# Fitting a minibinder to a loop-rich site on a Fis family regulator

A site made largely of loops poses a mixed chemical problem. Nonpolar side chains lie beside charged ones and exposed backbone groups, so a binder must cover greasy surface without leaving polar atoms stripped of water and unpaired. Here such a site, on a Fis family transcriptional regulator from Lachnospiraceae, faced an 87-residue minibinder.

Target sequence: MKGKHRVIVSTKRLKYDFEIRRNITIIQGDSATGKTTLVDMIREAVNNPSGASVDLVCDKKCFVLDGTLWKEQLAAVSDSIVFIDEGNEFIKTIEFSKFIQNTDNYYVIVTRESLPALPYSVEEIYGIKTSGKYGRLEQKFNEFYRI

Starting binder sequence: QEIIIEELSKDEILKLIEKSMKKVLKKESKKTKKEIKKILKKIIKKASYKDLAYFLYLVKRLMENGVLEDPLQLVKFAKNNYVDYDD

Folding the sequences together gives this model.
């Protein structure tokens, strides 16, 4: 994996514009309540690229990893940004941690749970903040957080 | 535990990480051990104190469960999470 990768995903109503800097990014958000989530927007863009109401701009392929067959899905994915939405229990397992260490992907994981088997940076934990038509990632463990 | 972590230098944390992996490091070649140490030193230099504390906890947990099989791959992957990518 090389460098930093900008991701711009947008609809008529909402635009996310953020940068992936590390192998693992954690999003701890209240983003799902009554609104289309970031991962839902990525999924729509990826699954329906010609007819999607969601526009996605990125120099890496984006993939949404979901469900019990995660290992089979991930085995066919390389050099990509892999988004994992809340509710996927496999992210907590040692098996998942060992598997992804041998991959060349970036991982964006939406979760409120502890992930003690993953070697992520505590500085790459974000919340989502929406203002008007813009969604942004706001770092939770930066200048103003105490732990 | 909180007091211990807050009072340790980054170098002391590095030593604890190496100690925690000692059993699996014994199985590695001299070349691989040198590479692991080189990567760990780079991680120590660049990573925040909190990232190092978390990494130590992770290494200890993986060792206690007997599931750390490839320490070189772990530190390579961890470097990409604690140190900005080189051009």
């Amino acid at each position: 994996m090389k460098g930093k990768h900008r991701v711009i995903v947008s609809t008529k109503r909402l635009k996310y514009d953020f940068e992936i800097r590390r192998n693992i990014t954690i999003i701890q958000g209240d983003s799902a309540t009554g609104k289309t989530t970031l991962v839902d927007m990525i999924r729509e863009a990826v699954n329906n690229p010609s007819g999607a109401s969601v526009d996605l701009v990125c120099d890496k392929k984006c993939f949404v990893l979901d469900g019990t067959l995660w290992k089979e899905q991930l085995a066919a994915v390389s050099d990509s940004i892999v988004f994992i939405d809340e509710g996927n229990e496999f992210i907590k397992t040692i098996e998942f941690s060992k598997f992804i260490q041998n991959t060349d992907n970036y991982y964006v994981i939406v979760t409120r749970e502890s992930l003690p088997a993953l070697p992520y940076s505590v500085e790459e934990i974000y919340g989502i903040k929406t203002s008007g038509k813009y969604g942004r990632l706001e770092q939770k463990f930066n200048e103003f957080y105490r732990i | 535990q909180e007091i211990i972590i807050e009072e340790l230098s980054k170098d002391e944390i590095l030593k604890l990480i190496e100690k925690s992996m000692k059993k699996v490091l014994k199985k590695e070649s001299k070349k691989t051990k040198k590479e692991i140490k080189k990567i760990l030193k780079k991680i120590i230099k660049k990573a925040s104190y909190k990232d190092l504390a978390y990494f130590l906890y992770l290494v200890k947990r993986l060792m206690e469960n007997g599931v750390l099989e490839d320490p070189l791959q772990l530190v390579k992957f961890a470097k990409n999470n604690y140190v900005d990518y080189d051009d």

All structures and effects on binding were computed, and none was measured.

In the starting model, the binder's third helix lay along the target loop from L115 to E123. Its fourth helix and tail reached that loop too, along with target R22 to I24, I100 and Q101. Each variant was compared with the parent sequence, meaning the best design up to that point.

## F77->I

With F77->I, predicted binding went down sharply. In the binder's fourth helix, F77 had rested against target N23, I24, I100, Q101 and P119, bridging three separate stretches of chain. The isoleucine variant could not be placed reliably on the target. A shorter, branched side chain probably could not span the space filled by the flat ring, despite being hydrophobic too. F77 stayed.

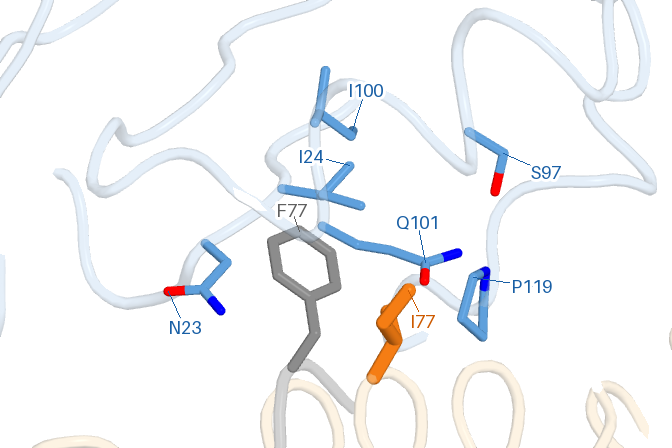
Binder F77->I, with the old side chain gray, the new one orange, and target residues including N23, I24, I100, Q101 and P119 blue. These views use one predicted model apiece and draw its polar contacts as dashes; the description keeps to bonds found in a majority of the models.

## N80->L

Once N80->L was made, binding was expected to be better. Both side chains at this fourth-helix position lay against target N23, and leucine may have offered a broader packing surface that was easier to take out of water. The contacts did not clearly explain the gain, since the only other change was a lost hydrogen bond from binder N81 to the target P119 backbone. L80 was carried forward.

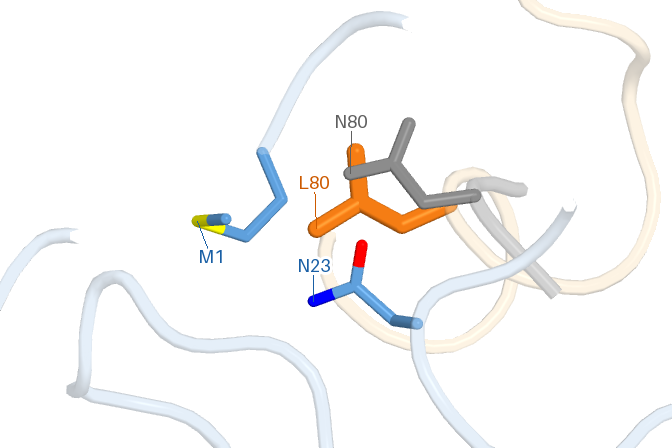
Binder N80->L beside target M1 and N23.

## N81->D

The predicted outcome of N81->D was a greatly destabilized complex. Binder N81, in the fourth helix, had hydrogen-bonded to the backbone of target N23 and I24 and touched Y120, while its own backbone bonded to target R22. No dependable binding arrangement emerged for the variant. Aspartate has nearly the shape of asparagine, but it carries a charge and its side chain cannot donate hydrogen bonds, which suggested that the neutral amide mattered. N81 was kept.

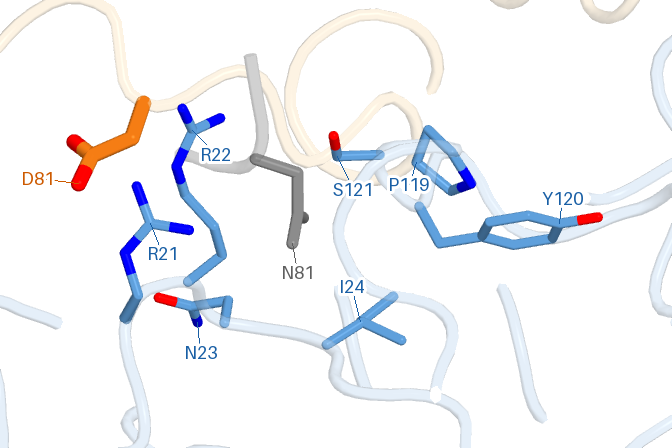
Binder N81->D laid onto the earlier design's pose, near target R22, N23, I24, P119 and Y120.

## Y85->E

Y85->E was predicted to weaken binding severely. In the parent sequence, Y85 of the binder's tail leaned on target R22. Glutamate could in principle pair with that arginine, yet the variant's position on the target became uncertain. Loss of the ring or extra charge in an already acidic tail may have been responsible, though one contact hardly explained so large a drop. The substitution was discarded.

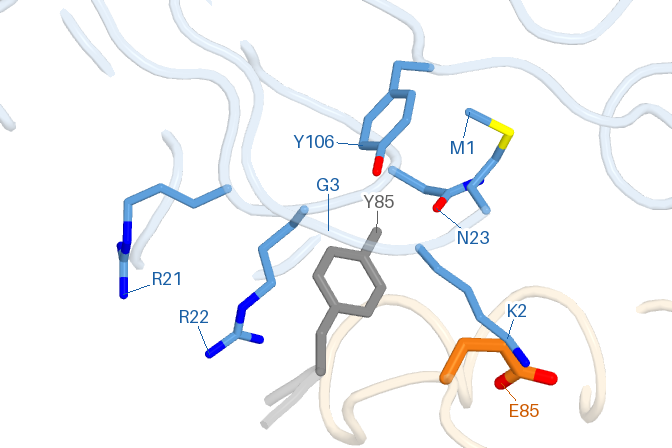
Binder Y85->E superimposed on the earlier pose, with target K2, G3, R21, R22 and Y106.

## D51->E + R61->W

What D51->E + R61->W did was greatly reduce predicted binding. Both positions lay in the binder's third helix. D51 had hydrogen-bonded to target S121 and the V122 backbone, despite the like charge of target E123 nearby, and binder R61 had touched target P116. The variant gave no trustworthy complex. A longer acid might have overshot its partners, or tryptophan might have fitted poorly, but the effects could not be separated. Neither was kept.

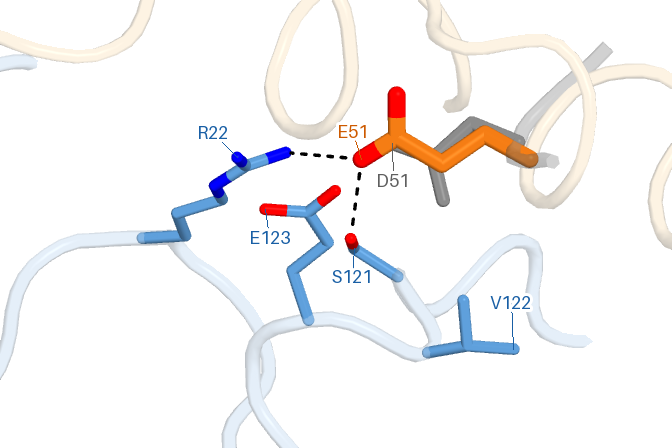
Binder D51->E among target R22, S121, V122 and E123.

## Y54->K

Carrying Y54->K, the design was predicted to be a much weaker binder than the parent sequence. From the third helix, Y54 had nestled against target P119, Y120, V122 and Y145 and hydrogen-bonded to the backbone of L115 and L118. With lysine, no clear placement was found. A flexible, charged chain was probably a poor replacement for a ring among these largely nonpolar neighbours. Y54 remained.

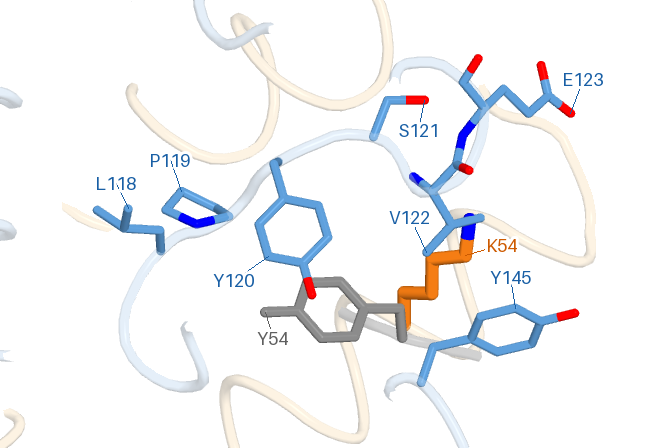
Binder Y54->K overlaid on the earlier pose, near target L118, P119, Y120, V122 and Y145.

## R61->Y

With R61->Y, predicted binding went up. Arginine had touched only target P116, whereas tyrosine covered both P116 and A117. Its third-helix neighbours joined in, as binder Y57 and L58 reached target P116 and binder L62 reached target A117, although binder Y85 lost its contact with target R22.

Aromatic rings often sit well against proline, which may have helped seat the helix. Tryptophan had been tried here only alongside D51->E, so whether other rings would serve remained open. Y61 joined L80 in the parent sequence.

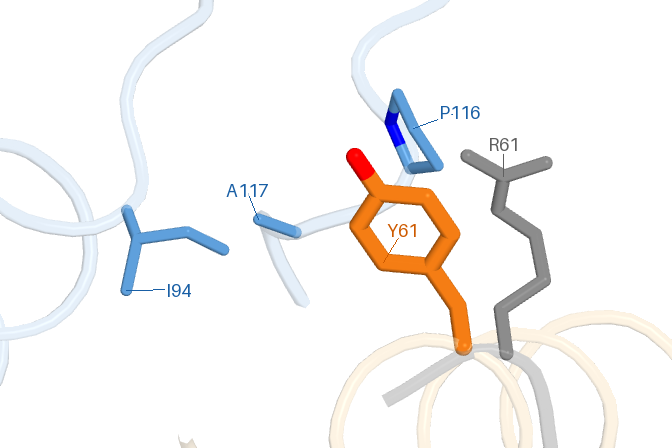
Binder R61->Y with target I94, P116 and A117.

## E69->D + D87->L

When E69->D + D87->L was made, binding was expected to be comparable. At binder loop position 69, the shorter acid preserved the salt bridge to target K98. At the binder's end, D87 had no steady partner, and leucine only grazed target K2 and G3. Contacts elsewhere came and went: binder D51 gained a salt bridge to target R22, for example, while binder F77 lost target I100. These exchanges apparently balanced, and the parent sequence was retained.

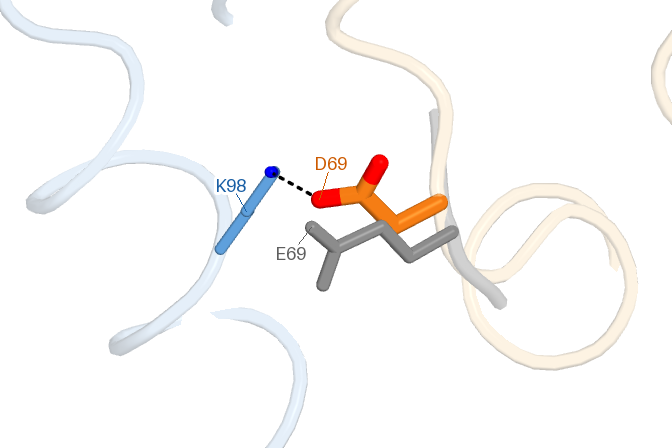
Binder E69->D next to target K98.

## V67->D

The computed outcome of V67->D was a complex of about unchanged stability. V67, in a binder loop, had touched target I94 and used its backbone to hydrogen-bond to target K98. Aspartate kept the first contact but not the second, with mixed gains and losses elsewhere. This position was perhaps exposed enough for a charge to stay hydrated. The substitution was not adopted.

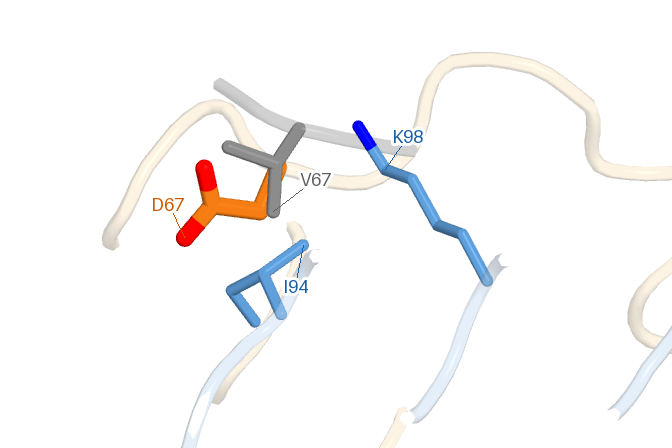
Binder V67->D near target I94 and K98.

## Y82->E

Y82->E strongly weakened modelled binding. In the binder's fourth helix, Y82 had lain against target Y120 and S121 and hydrogen-bonded to the Y120 backbone. The variant had no well-defined place on the target. Glutamate offers neither a broad ring nor a side-chain hydrogen-bond donor, and either loss, or the new charge, could have been costly. Y82 was retained.

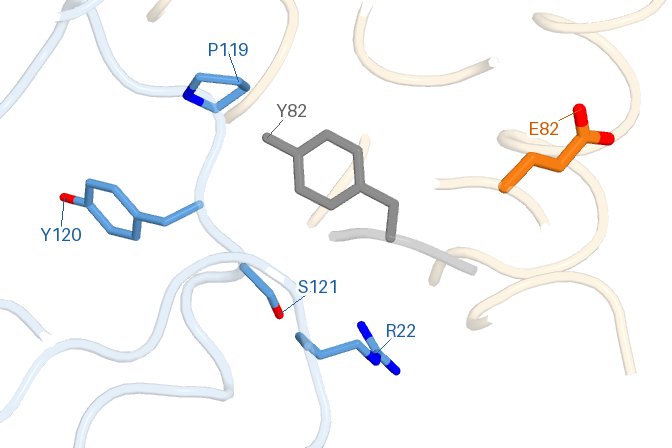
Binder Y82->E laid onto the earlier pose, with target R22, P119, Y120 and S121.

## Y54->D

In essence, Y54->D cut predicted binding heavily. Of the tyrosine's target partners, aspartate kept only Y145, giving up P119, Y120, V122 and both backbone hydrogen bonds. Binder S48 also lost its hydrogen bond to target E123, and new contacts elsewhere did not appear to compensate. Since lysine had also fared badly, this position seemed to need nonpolar bulk more than a charge of either sign. The parent sequence stood.

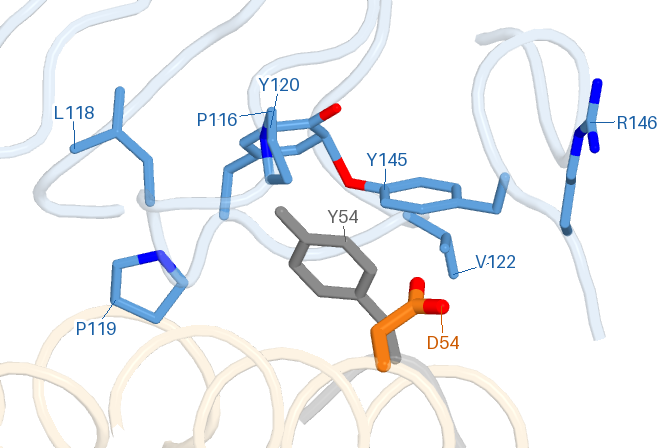
Binder Y54->D among target L118, P119, Y120, V122 and Y145.

## Y54->F

Carrying Y54->F, the design was expected to bind about as well as the parent sequence. Phenylalanine still lay against target P119, Y120 and V122, but lost Y145 and the hydrogen bonds to the L115 and L118 backbone. Removing only the hydroxyl made this an informative comparison: set beside the lysine and aspartate variants, it implied that the ring supplied most of the residue's value. With no gain from the change, Y54 stayed.

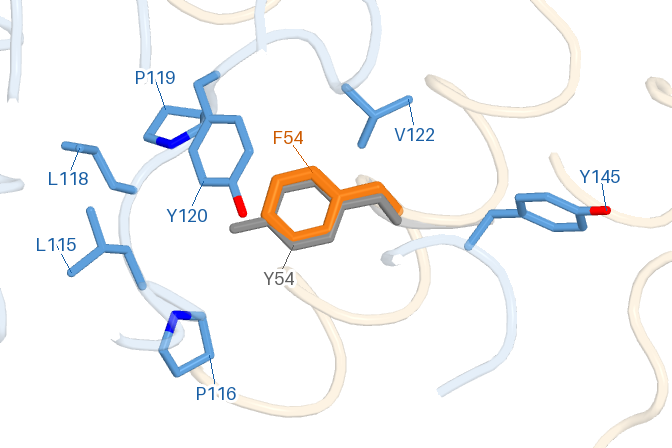
Binder Y54->F with target L115, L118, P119, Y120, V122 and Y145.

## N81->F

With N81->F, computed binding fell steeply. In the current parent sequence, binder N81 hydrogen-bonded to the backbone of target N23, I24 and P119, linking two segments of the site. The phenylalanine variant could not be positioned with confidence. Together with the aspartate result, this suggested a need for a compact, neutral group able to pair with backbone, which hydrophobic bulk could not replace. N81 was again kept.

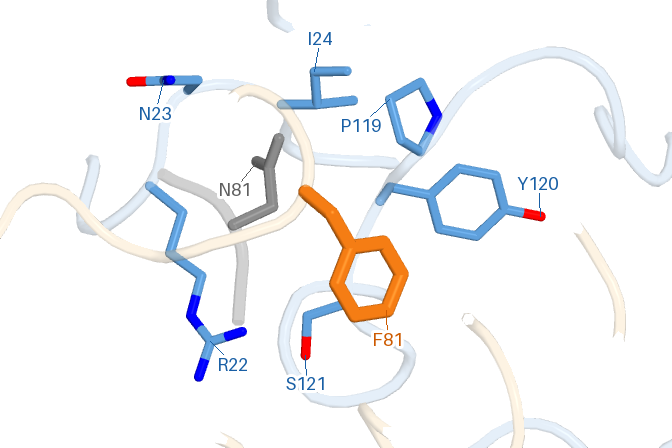
Binder N81->F near target R22, N23, I24, P119 and Y120.

## E69->N + L74->E

Once E69->N + L74->E was made, binding was predicted to be far poorer. Binder E69 had formed the salt bridge with target K98, while L74 in the binder's fourth helix only brushed target Q101 and P119. No reliable complex was obtained. The pair removed a complementary charge and put a new one near nonpolar surface, and either might have done the damage. Both substitutions were dropped.

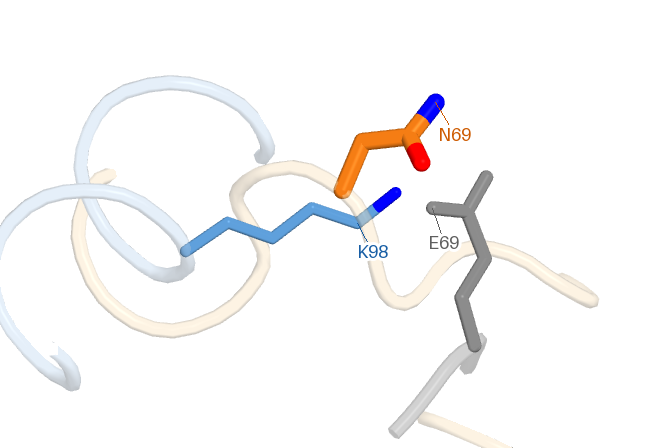
Binder E69->N superimposed on the earlier pose, beside target K98.

## L80->N

The modelled outcome of L80->N was a much less stable complex. Leucine had rested on target N23, whereas the restored asparagine only skimmed R22 and N23. Binder L58 lost target P116, and at target P119 binder A78 lost contact as binder L74 gained it. These modest shifts did not account for the size of the drop, but the reversal supported the earlier preference for leucine. L80 remained.

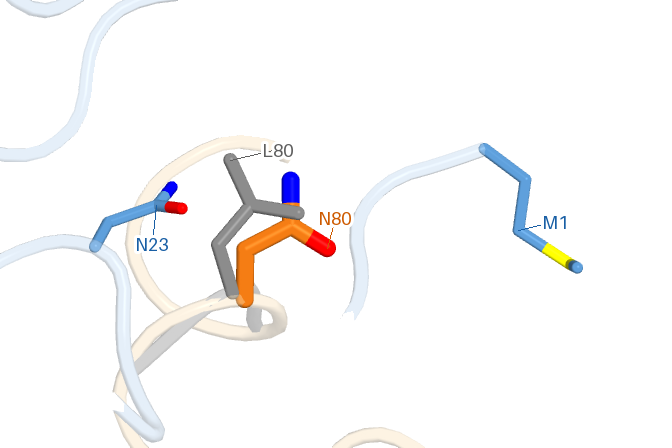
Binder L80->N with target M1 and N23.

## A53->E + L58->N

A53->E + L58->N strengthened predicted binding. In the binder's third helix, L58 had made nonpolar contacts from target P116 through P119. Asparagine still touched P119 and added hydrogen bonds to the backbone of P116 and A117. Binder A53 had touched target Y145, while E53 found no lasting partner. Elsewhere, binder F55 came against target P119, binder Y82 hydrogen-bonded to that proline's backbone, and binder L56 lost target I147.

Pairing backbone groups that leucine could only cover was a plausible source of the gain, but neither substitution was tested alone. Both entered the parent sequence.

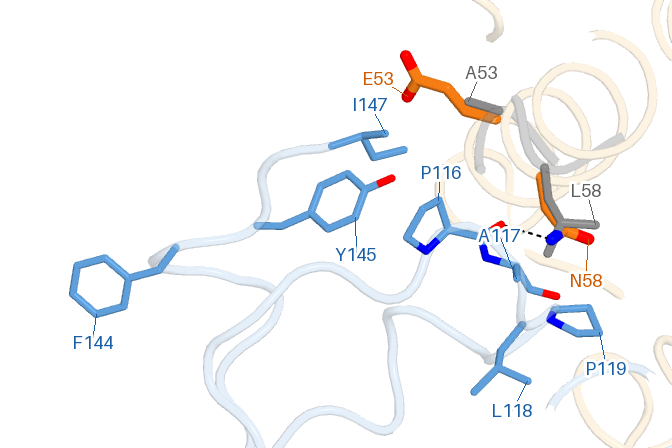
Binder A53->E + L58->N with target P116, A117, L118, P119 and Y145.

## F77->L

What F77->L did was lower expected binding by a wide margin. Leucine held on to target I100, Q101 and P119 but no longer reached N23 or I24. The hydrogen bond from binder Q73 to target Q101 and the salt bridge from binder D84 to target R22 also disappeared. As with isoleucine, a smaller aliphatic group seemed unable to bridge the whole patch. F77 was kept.

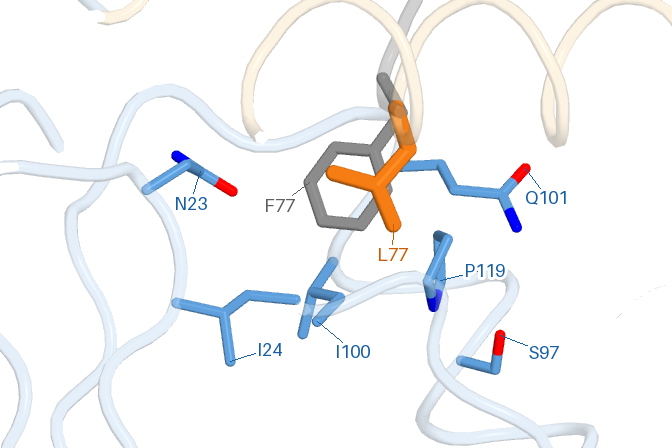
Binder F77->L among target N23, I24, I100, Q101 and P119.

## F55->L

Carrying F55->L, the design was predicted to be a weaker binder than the parent sequence. F55, in the binder's third helix, had lain against target P119, and leucine made no persistent contact with the target. The ring probably supplied the reach needed to meet the proline, though losing it cost less than at binder position 77. F55 stayed.

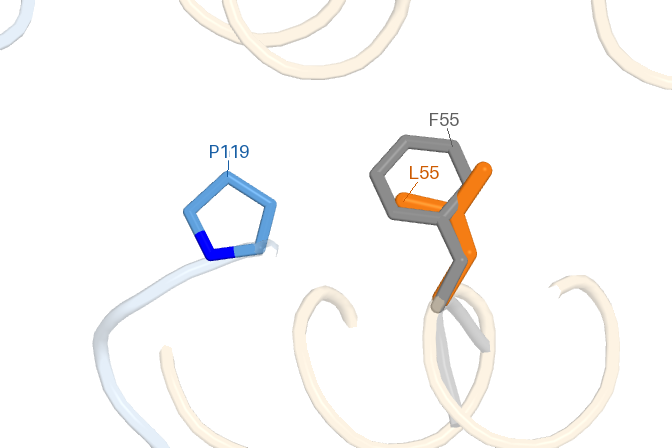
Binder F55->L beside target P119.

## The resulting design

The best design carried A53->E + L58->N + R61->Y + N80->L. It was predicted to bind far better than the starting design, and its interface was modelled with confidence.

Final binder sequence: QEIIIEELSKDEILKLIEKSMKKVLKKESKKTKKEIKKILKKIIKKASYKDLEYFLYNVKYLMENGVLEDPLQLVKFAKLNYVDYDD

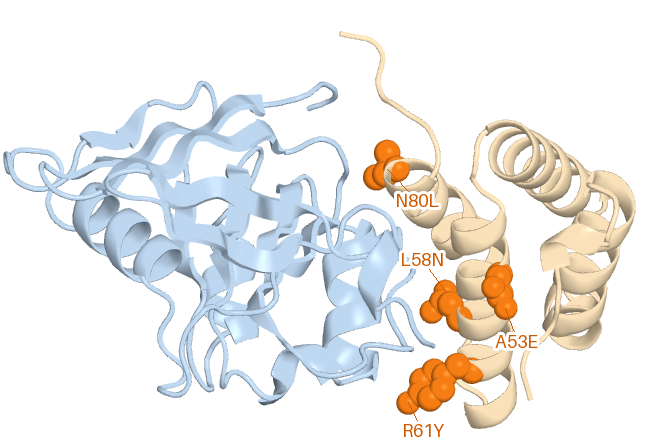
The whole final complex, with the target pale blue, the binder pale orange, and side chains that differ from the start as orange spheres.

## What this target wanted from a binder

The predictions favored aromatic rings around the target loop from P116 to V122. On the binder, that meant tyrosine or phenylalanine at 54, phenylalanine at 55, and tyrosine at 61 and 82. They also favored phenylalanine at 77 to bridge target I24, I100 and P119, leucine at 80 against target N23, and tyrosine at 85 in the tail.

Where the target offered backbone, small polar side chains were preferred: binder N81 above all, and N58 as tested together with E53. Binder D51, beside target S121, and an acid of either length at binder position 69, opposite target K98, appeared worth keeping, although the evidence came from paired substitutions.

The predictions argued against charges at binder positions 54, 81, 82 and 85, a bulky ring at 81, and smaller aliphatic replacements at 55 and 77. Positions 67 and 87 tolerated the changes tried. Overall, they favored broad rings on the target's prolines and nonpolar patches, with compact amides facing its open backbone.